Q: The target is a cell wall-binding repeat-containing protein from Finegoldia magna.

Target sequence: DKAKNSLSQYYVRTIAGSNRYETSAKIAQEVIKLTGTKKAVVASGETFADALTVAPLANKNNMPILLVQQNNIPKATQEVLKQMDEVLVVGGELTISKEVANKLPNATRIAGANRYDTAKKIYEHGFKDSKEVNIANGTTAADSLVIGSIDCPILLVESNEIPEATKEAFKESKFEKVNVFGGE

Starting minibinder: QSGVVVVDVPDDPQKQIGVLRIARLFDAAAQLVREAAGDSEEAEERYREIRERQRAALERLLQ

Co-folded model of the target and the binder:
Amino acid sequence: DKAKNSLSQYYVRTIAGSNRYETSAKIAQEVIKLTGTKKAVVASGETFADALTVAPLANKNNMPILLVQQNNIPKATQEVLKQMDEVLVVGGELTISKEVANKLPNATRIAGANRYDTAKKIYEHGFKDSKEVNIANGTTAADSLVIGSIDCPILLVESNEIPEATKEAFKESKFEKVNVFGGE
Amino acid sequence: QSGVVVVDVPDDPQKQIGVLRIARLFDAAAQLVREAAGDSEEAEERYREIRERQRAALERLLQ
């Protein structure tokens, strides 16, 4: 059956706010409570490619992921940011404006020209020695996302081609295991 | 609207952190599917696949 439901002995609950920004803030508060972290990642809540590809880096470094809009920091996000000493902003200025980034505590930005290039930049930032990579479709679905470890890098492709940034990452890589969701 | 389901592991903070990491990653994946395909039949199959892989990751973590 579907994994024999070995999880049935655990209490299951939902973390939810009235919107995605409140939900991410609630998850972040739990991460902060458990880890004491003072560092967070900020990603777009309006398009999720960067939040997806940055998650392994955030996981590896115990950083909560907070969501913003291009030109606005939602109140729930602001409340969590009061507890942070520094942030890593992922995404270019058309995704998260310069004005928003300047309001964030001690911010450093990781950005490429598009989601594929940003994924490459995240890989270069935290995963240059990785032997394993997960490949996901950057437009349609992240269906290959977790064949490998949740802490290994994610690079993005399109249905009919491998974007140039992704090719460049492979040329520079030490990858020995490539996880591609195959069902097609 | 955007709730995330988690398993409580109150006596093991490291596993609880892992549960939260897994939930966050798979929520991002689901949101990307929603952006691309909304409520289509293709999206529904992909949501099922995401849930199945999330369960597998949780089982591996909690073994």

Every structure and binding outcome here comes from computation rather than experiment.

The first trial is Q16P/E49D/R53N. The binder's Gln16 touches target Leu34, its Glu49 lies near like-charged target Asp143, and its Arg53 meets target Phe181. Should this bind worse than the starting design?

A: Yes, far worse by prediction. No reliable bound arrangement emerges. Proline may disrupt the first helix, but the swaps can't be separated. The start remains the reference, meaning the best design so far.

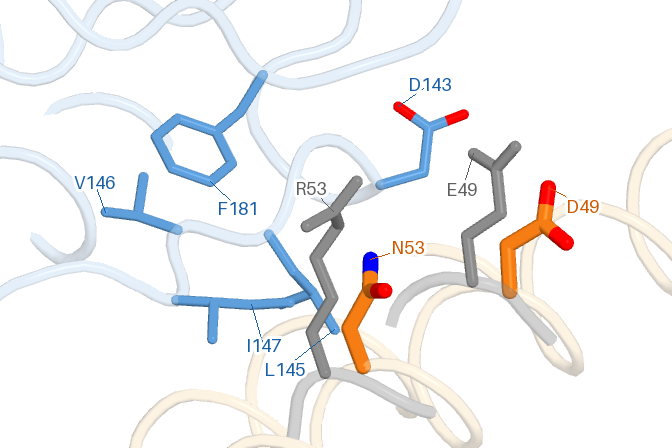
R53N and E49D near target Asp143 and Phe181, with old side chains gray, new ones orange and target residues blue. These views use one predicted model apiece and draw its polar contacts as dashes; a bond that most other predictions lack is treated as absent in the text.

Q: In L25D/A36R/R55Q, the old leucine rests on target Ala55, Val146 and Ile150, the alanine on target Thr140, and the arginine contacts target Asn5 and Leu7. Is it worth keeping?

A: Yes, predicted binding improves, and this becomes the reference. Binder Asp25 hydrogen-bonds to target Asn59. Binder Arg36, though near positive target Arg115, bonds to the target's Thr140 backbone and forms a salt bridge with its Asp143. Binder Gln55 makes little contact. The new polar pairings may outweigh the lost packing.

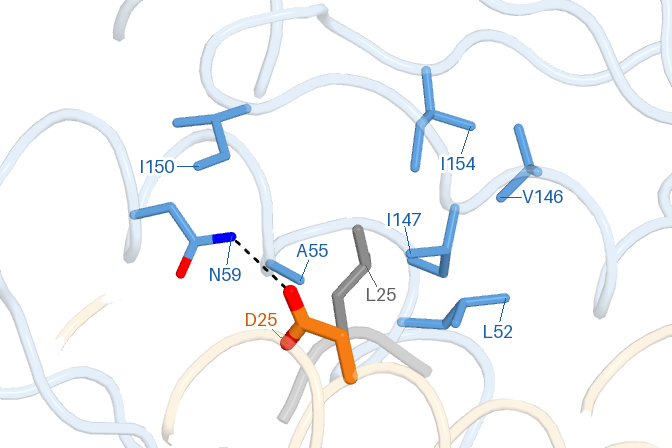
L25D beside target Ala55, Asn59, Ile147 and Ile150.

Q: L20A/L62V shortens leucines lying against target Glu30 and Val31, and target Tyr10, respectively. Is it worth synthesizing for tighter binding?

A: No, it is predicted to bind far worse. The valine still reaches target Tyr10, but the alanine only grazes the target helix. Lost hydrophobic packing at binder position 20 seems the likelier cause.

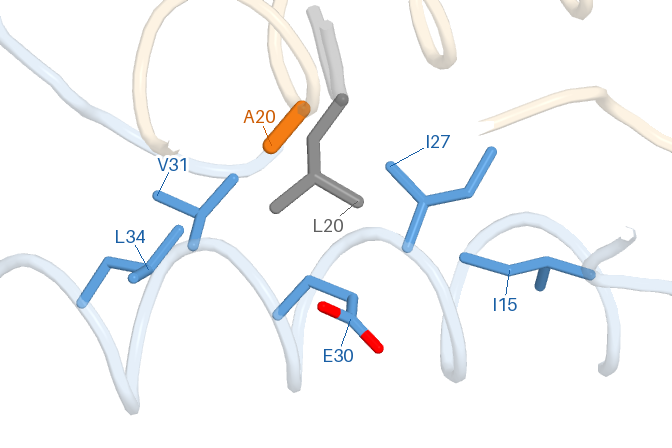
L20A facing target Ile27, Glu30, Val31 and Leu34.

Q: Would S2T/D8G/L20D be a step backward? Besides that same leucine, it replaces binder Ser2, against target Asn19 and Thr23, and binder Asp8, which bonds to the target's Tyr11 backbone and pairs with its Arg13.

A: Yes, a large one in the predictions, with no dependable complex. Plausibly, glycine loosens the backbone and forfeits a salt bridge, while the new aspartate is repelled by target Glu30.

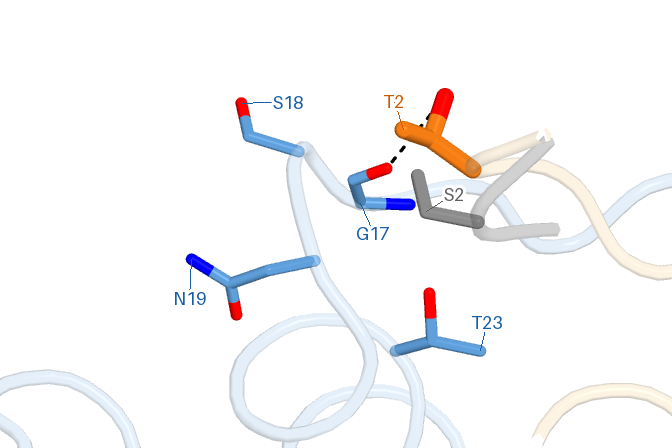
S2T near target Gly17, Asn19 and Thr23.

Q: Where does V9L/E35K land? Binder Val9 skims target Tyr10, while binder Glu35 hydrogen-bonds to the target's Thr47 and Phe48 backbone.

A: Below the reference, as modelled. The leucine settles against target Tyr10, but the lysine trades both bonds for one to the target's Glu46 backbone. That site probably prefers a hydrogen-bond acceptor, which lysine's side chain is not.

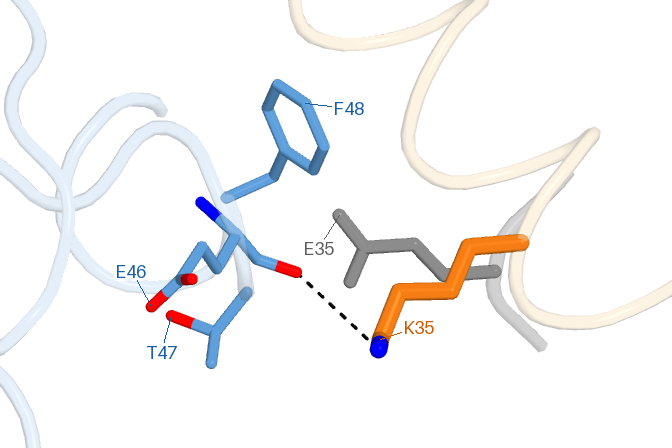
E35K beside target Glu46, Thr47 and Phe48.

Q: I17L/A28L alters the binder's first helix, where the isoleucine touches target Leu34 and Thr35, and the alanine target Phe48. Would it be worth adopting?

A: Yes, computed binding improves, making this the new reference. Binder Leu17 meets target Val31 and Thr35, and binder Leu28 reaches target Ala51 as well as Phe48. Better filling of hydrophobic space is a reasonable explanation, though neither swap is tested alone.

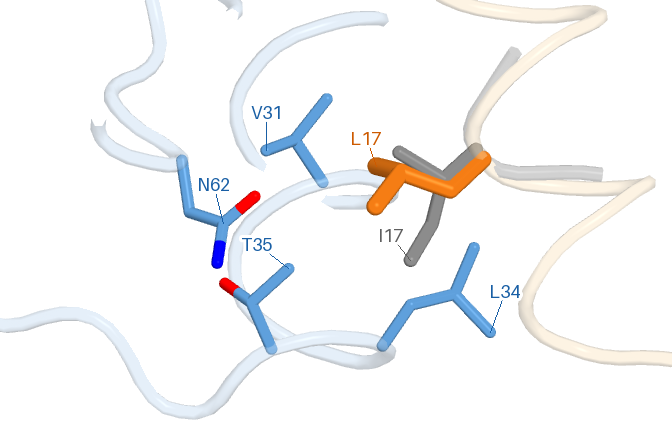
I17L among target Val31, Leu34 and Thr35.

Q: Is G3E/P13R/Q16N worth making? The glycine brushes target Ile15, Ala16 and Thr23. The proline grazes target Leu34, on which the glutamine rests.

A: No, expect weaker binding. The glutamate gains contact with target Thr14 and Ala16, and the arginine bonds to the target's Leu34 backbone, but the shorter asparagine nearly loses that leucine. This loss, or removing a proline that may help start the helix, could outweigh the gains.

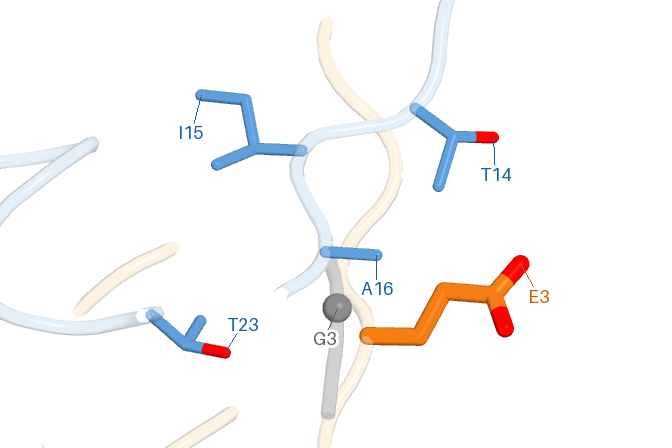
G3E alongside target Thr14 and Ala16.

Q: Would R21K/Q31N set the binder back? The arginine hydrogen-bonds to target Asn59 and Asn62 and touches target Ile150, while the glutamine leans on target Phe48.

A: No, the prediction is more like standing still, so the reference stays. Both replacements keep those contacts, presumably because each preserves the original chemistry.

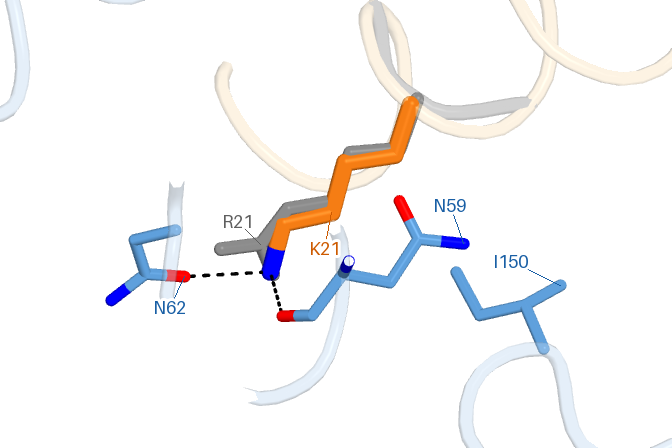
R21K with target Asn59, Asn62 and Ile150.

Q: Where does V7P/R24Q fall? The valine touches target Tyr10. The arginine lies along target Ile27 and Ile65 and hydrogen-bonds to target Asn59.

A: Below the reference in predicted binding. Proline keeps its contact but may distort the binder's strand. Glutamine still meets target Ile27, yet bonds to the target's Ile65 backbone instead of its Asn59. Either swap could be responsible.

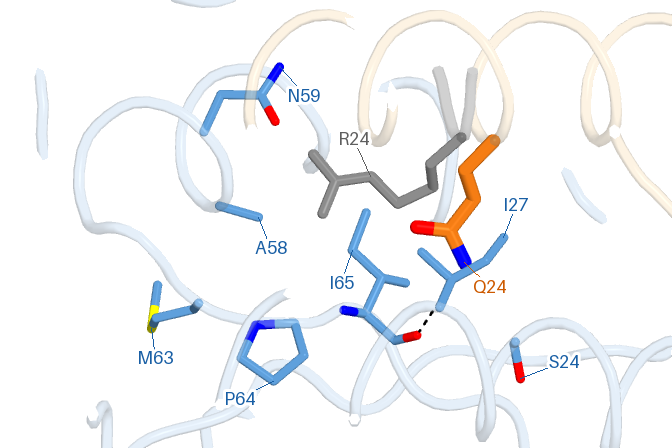
R24Q among target Ile27, Asn59 and Ile65.

Q: E35S/R36Q/I50T replaces the glutamate bonded to target Thr47 and Phe48, the arginine paired with target Asp143, and an isoleucine just reaching target Ser144 and Leu145. Is it one to keep?

A: No, modelled binding declines. Serine loses the glutamate's bonds, glutamine bonds to the target's Thr139 backbone without a salt bridge, and threonine stays peripheral. This end of the first helix seems to need both reach and charge.

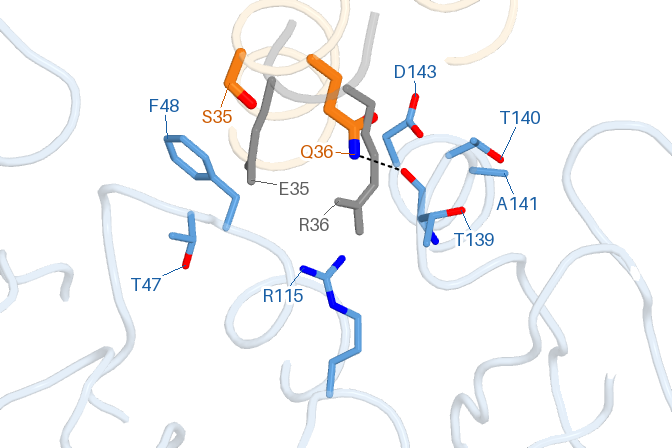
R36Q and E35S near target Thr47, Phe48, Thr139 and Asp143.

Q: Does D25S/I50L merit synthesis? It changes that peripheral isoleucine and the aspartate bonded to target Asn59.

A: No, it is expected to bind worse. Serine touches target Val146 and Ile147 but drops the hydrogen bond, while leucine makes only glancing contact. The missing bond is a plausible cause, though binder position 50 may also affect the fold.

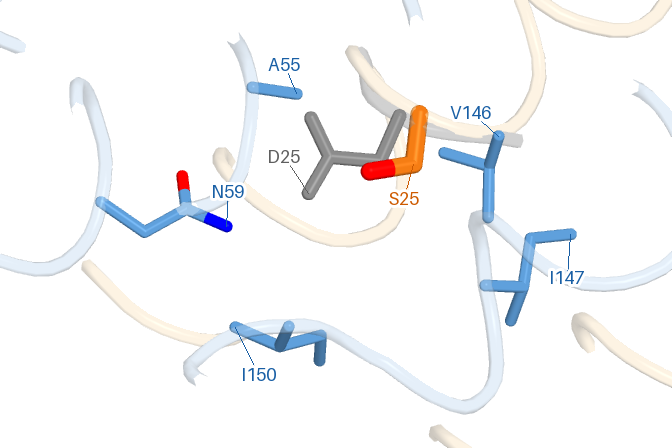
D25S near target Asn59, Val146 and Ile147.

Q: Would D8E/R21K lose ground? The aspartate engages target Tyr11 and Arg13, and the arginine target Asn59, Asn62 and Ile150.

A: No, predicted binding holds about level, and the reference is unchanged. Glutamate keeps the backbone bond and salt bridge, and lysine again keeps the arginine's partners. Both sites apparently tolerate another side chain of the same charge.

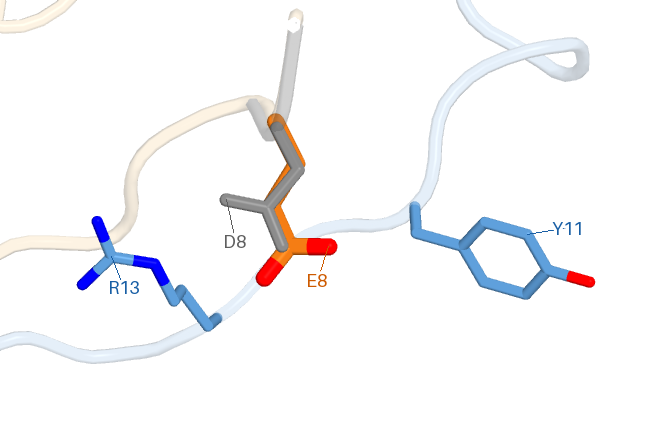
D8E beside target Tyr11 and Arg13.

Q: How does L28W/R36N compare? The leucine sits on target Phe48 and Ala51. The arginine pairs with target Asp143 and bonds to the target backbone at Gly138 and Thr140.

A: It is predicted to fall below the reference. Tryptophan adds contacts with target Leu52, Ile65 and Leu67, but asparagine scarcely reaches the target loop, and binder Asp25 loses target Asn59. Losing the arginine may be costly, or the bulky ring may shift the helix.

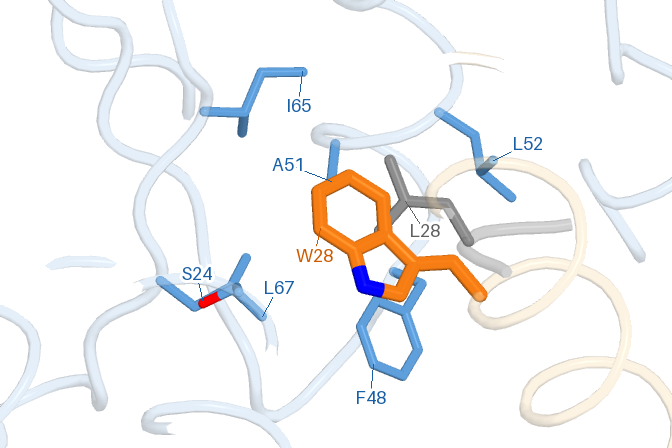
L28W among target Phe48, Ala51, Leu52, Ile65 and Leu67.

Q: Should V5E/D25T bind worse than the reference? The valine touches target Val12, and the aspartate bonds to target Asn59.

A: No, it computes as about the same and isn't carried forward. Both contacts survive, and threonine also meets target Ile150. Set beside the serine variant, this suggests that the hydrogen bond matters more than charge at binder position 25.

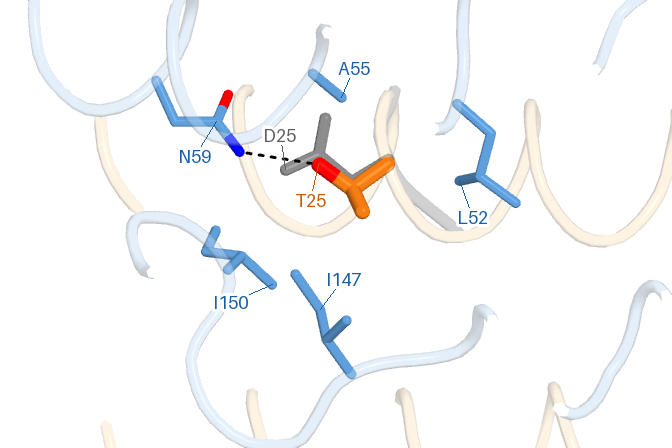
D25T beside target Asn59 and Ile150.

Q: In V4T/V7L/R46I, binder Val4 bonds to the target's Ile15 backbone and touches its Ile27. The other valine meets target Tyr10, and the arginine target Ala141 and Leu145. Are these swaps worth retaining?

A: No, predicted binding drops. Threonine keeps the old contacts, leucine adds target Val12, and isoleucine rests on target Ala141 and Ala142. The contacts offer no clear explanation, although a hydroxyl beside hydrophobic target Ile27 may be unfavorable.

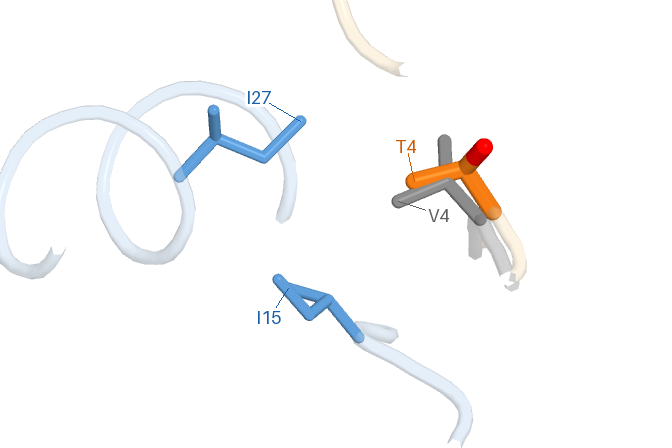
V4T against target Ile15 and Ile27.

Q: Is V6M/E49L/E59L worth synthesizing? The valine bonds to the target's Arg13 backbone and lies against its Arg13 and Ile15. Binder Glu49 touches target Leu145, and binder Glu59 skims target Ser6 and Leu7.

A: No, it is predicted to bind much worse. Methionine keeps the valine's contacts and binder Leu59 meets target Leu7, but binder Leu49 has no stable partner, and binder Ser2 loses its backbone bond to target Gly17. Strand pairing may suffer, though the contacts don't explain so large a drop.

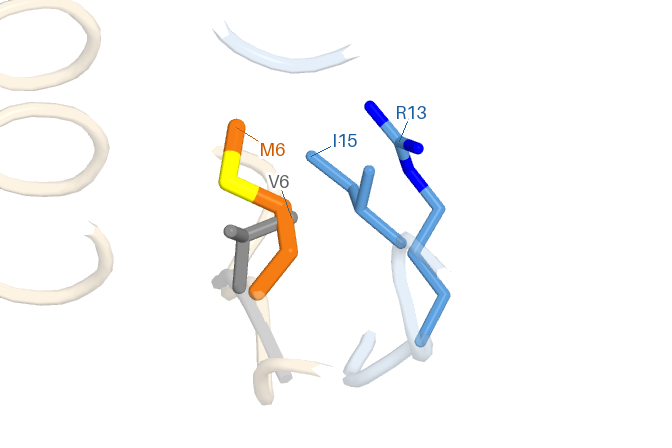
V6M against target Arg13 and Ile15.

Q: Which design comes out best overall?

A: The one carrying I17L/L25D/A28L/A36R/R55Q, which has a confidently modelled interface and is predicted to bind better than the start.

Final sequence: QSGVVVVDVPDDPQKQLGVLRIARDFDLAAQLVRERAGDSEEAEERYREIRERQQAALERLLQ

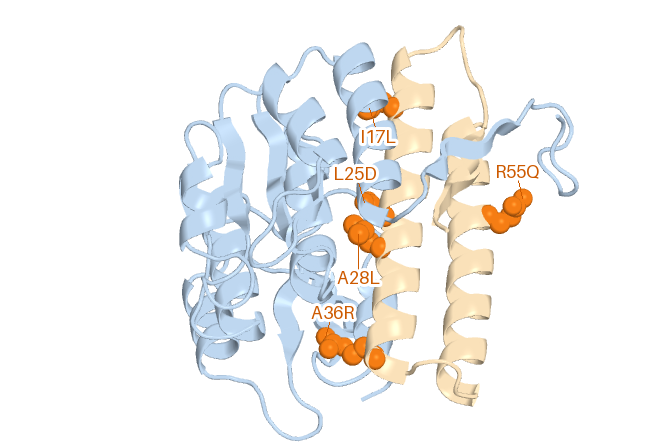
The final complex, with the target pale blue, the binder pale orange and side chains that differ from the start as orange spheres.

Q: What does this target want from a binder?

A: Since the swaps come in groups, individual preferences are inferences. The predictions favor a binder strand paired with the target backbone from Tyr11 to Gly17, keeping valines at binder positions 4, 6 and 7, followed by an acidic residue at 8 for target Arg13.

Along the binder's first helix, they favor leucines at 17 and 20 against the target helix around Val31, and at 28 against target Phe48 and Ala51. Target Asn59 is best served by arginine or lysine at binder position 21, arginine at 24, and aspartate or threonine at 25. At the helix's end, they favor binder Glu35 for target Thr47 and Phe48, and binder Arg36 for target Asp143.

They discourage a small or acidic residue at binder position 20, shorter neutral side chains at 35 and 36, charge reversal at 35, and new prolines in the strand or first helix. Binder Glu49 also deserves caution, since both variants replacing it fare far worse. Extra contacts seldom improve predicted binding when established hydrogen bonds or salt bridges are lost along the way.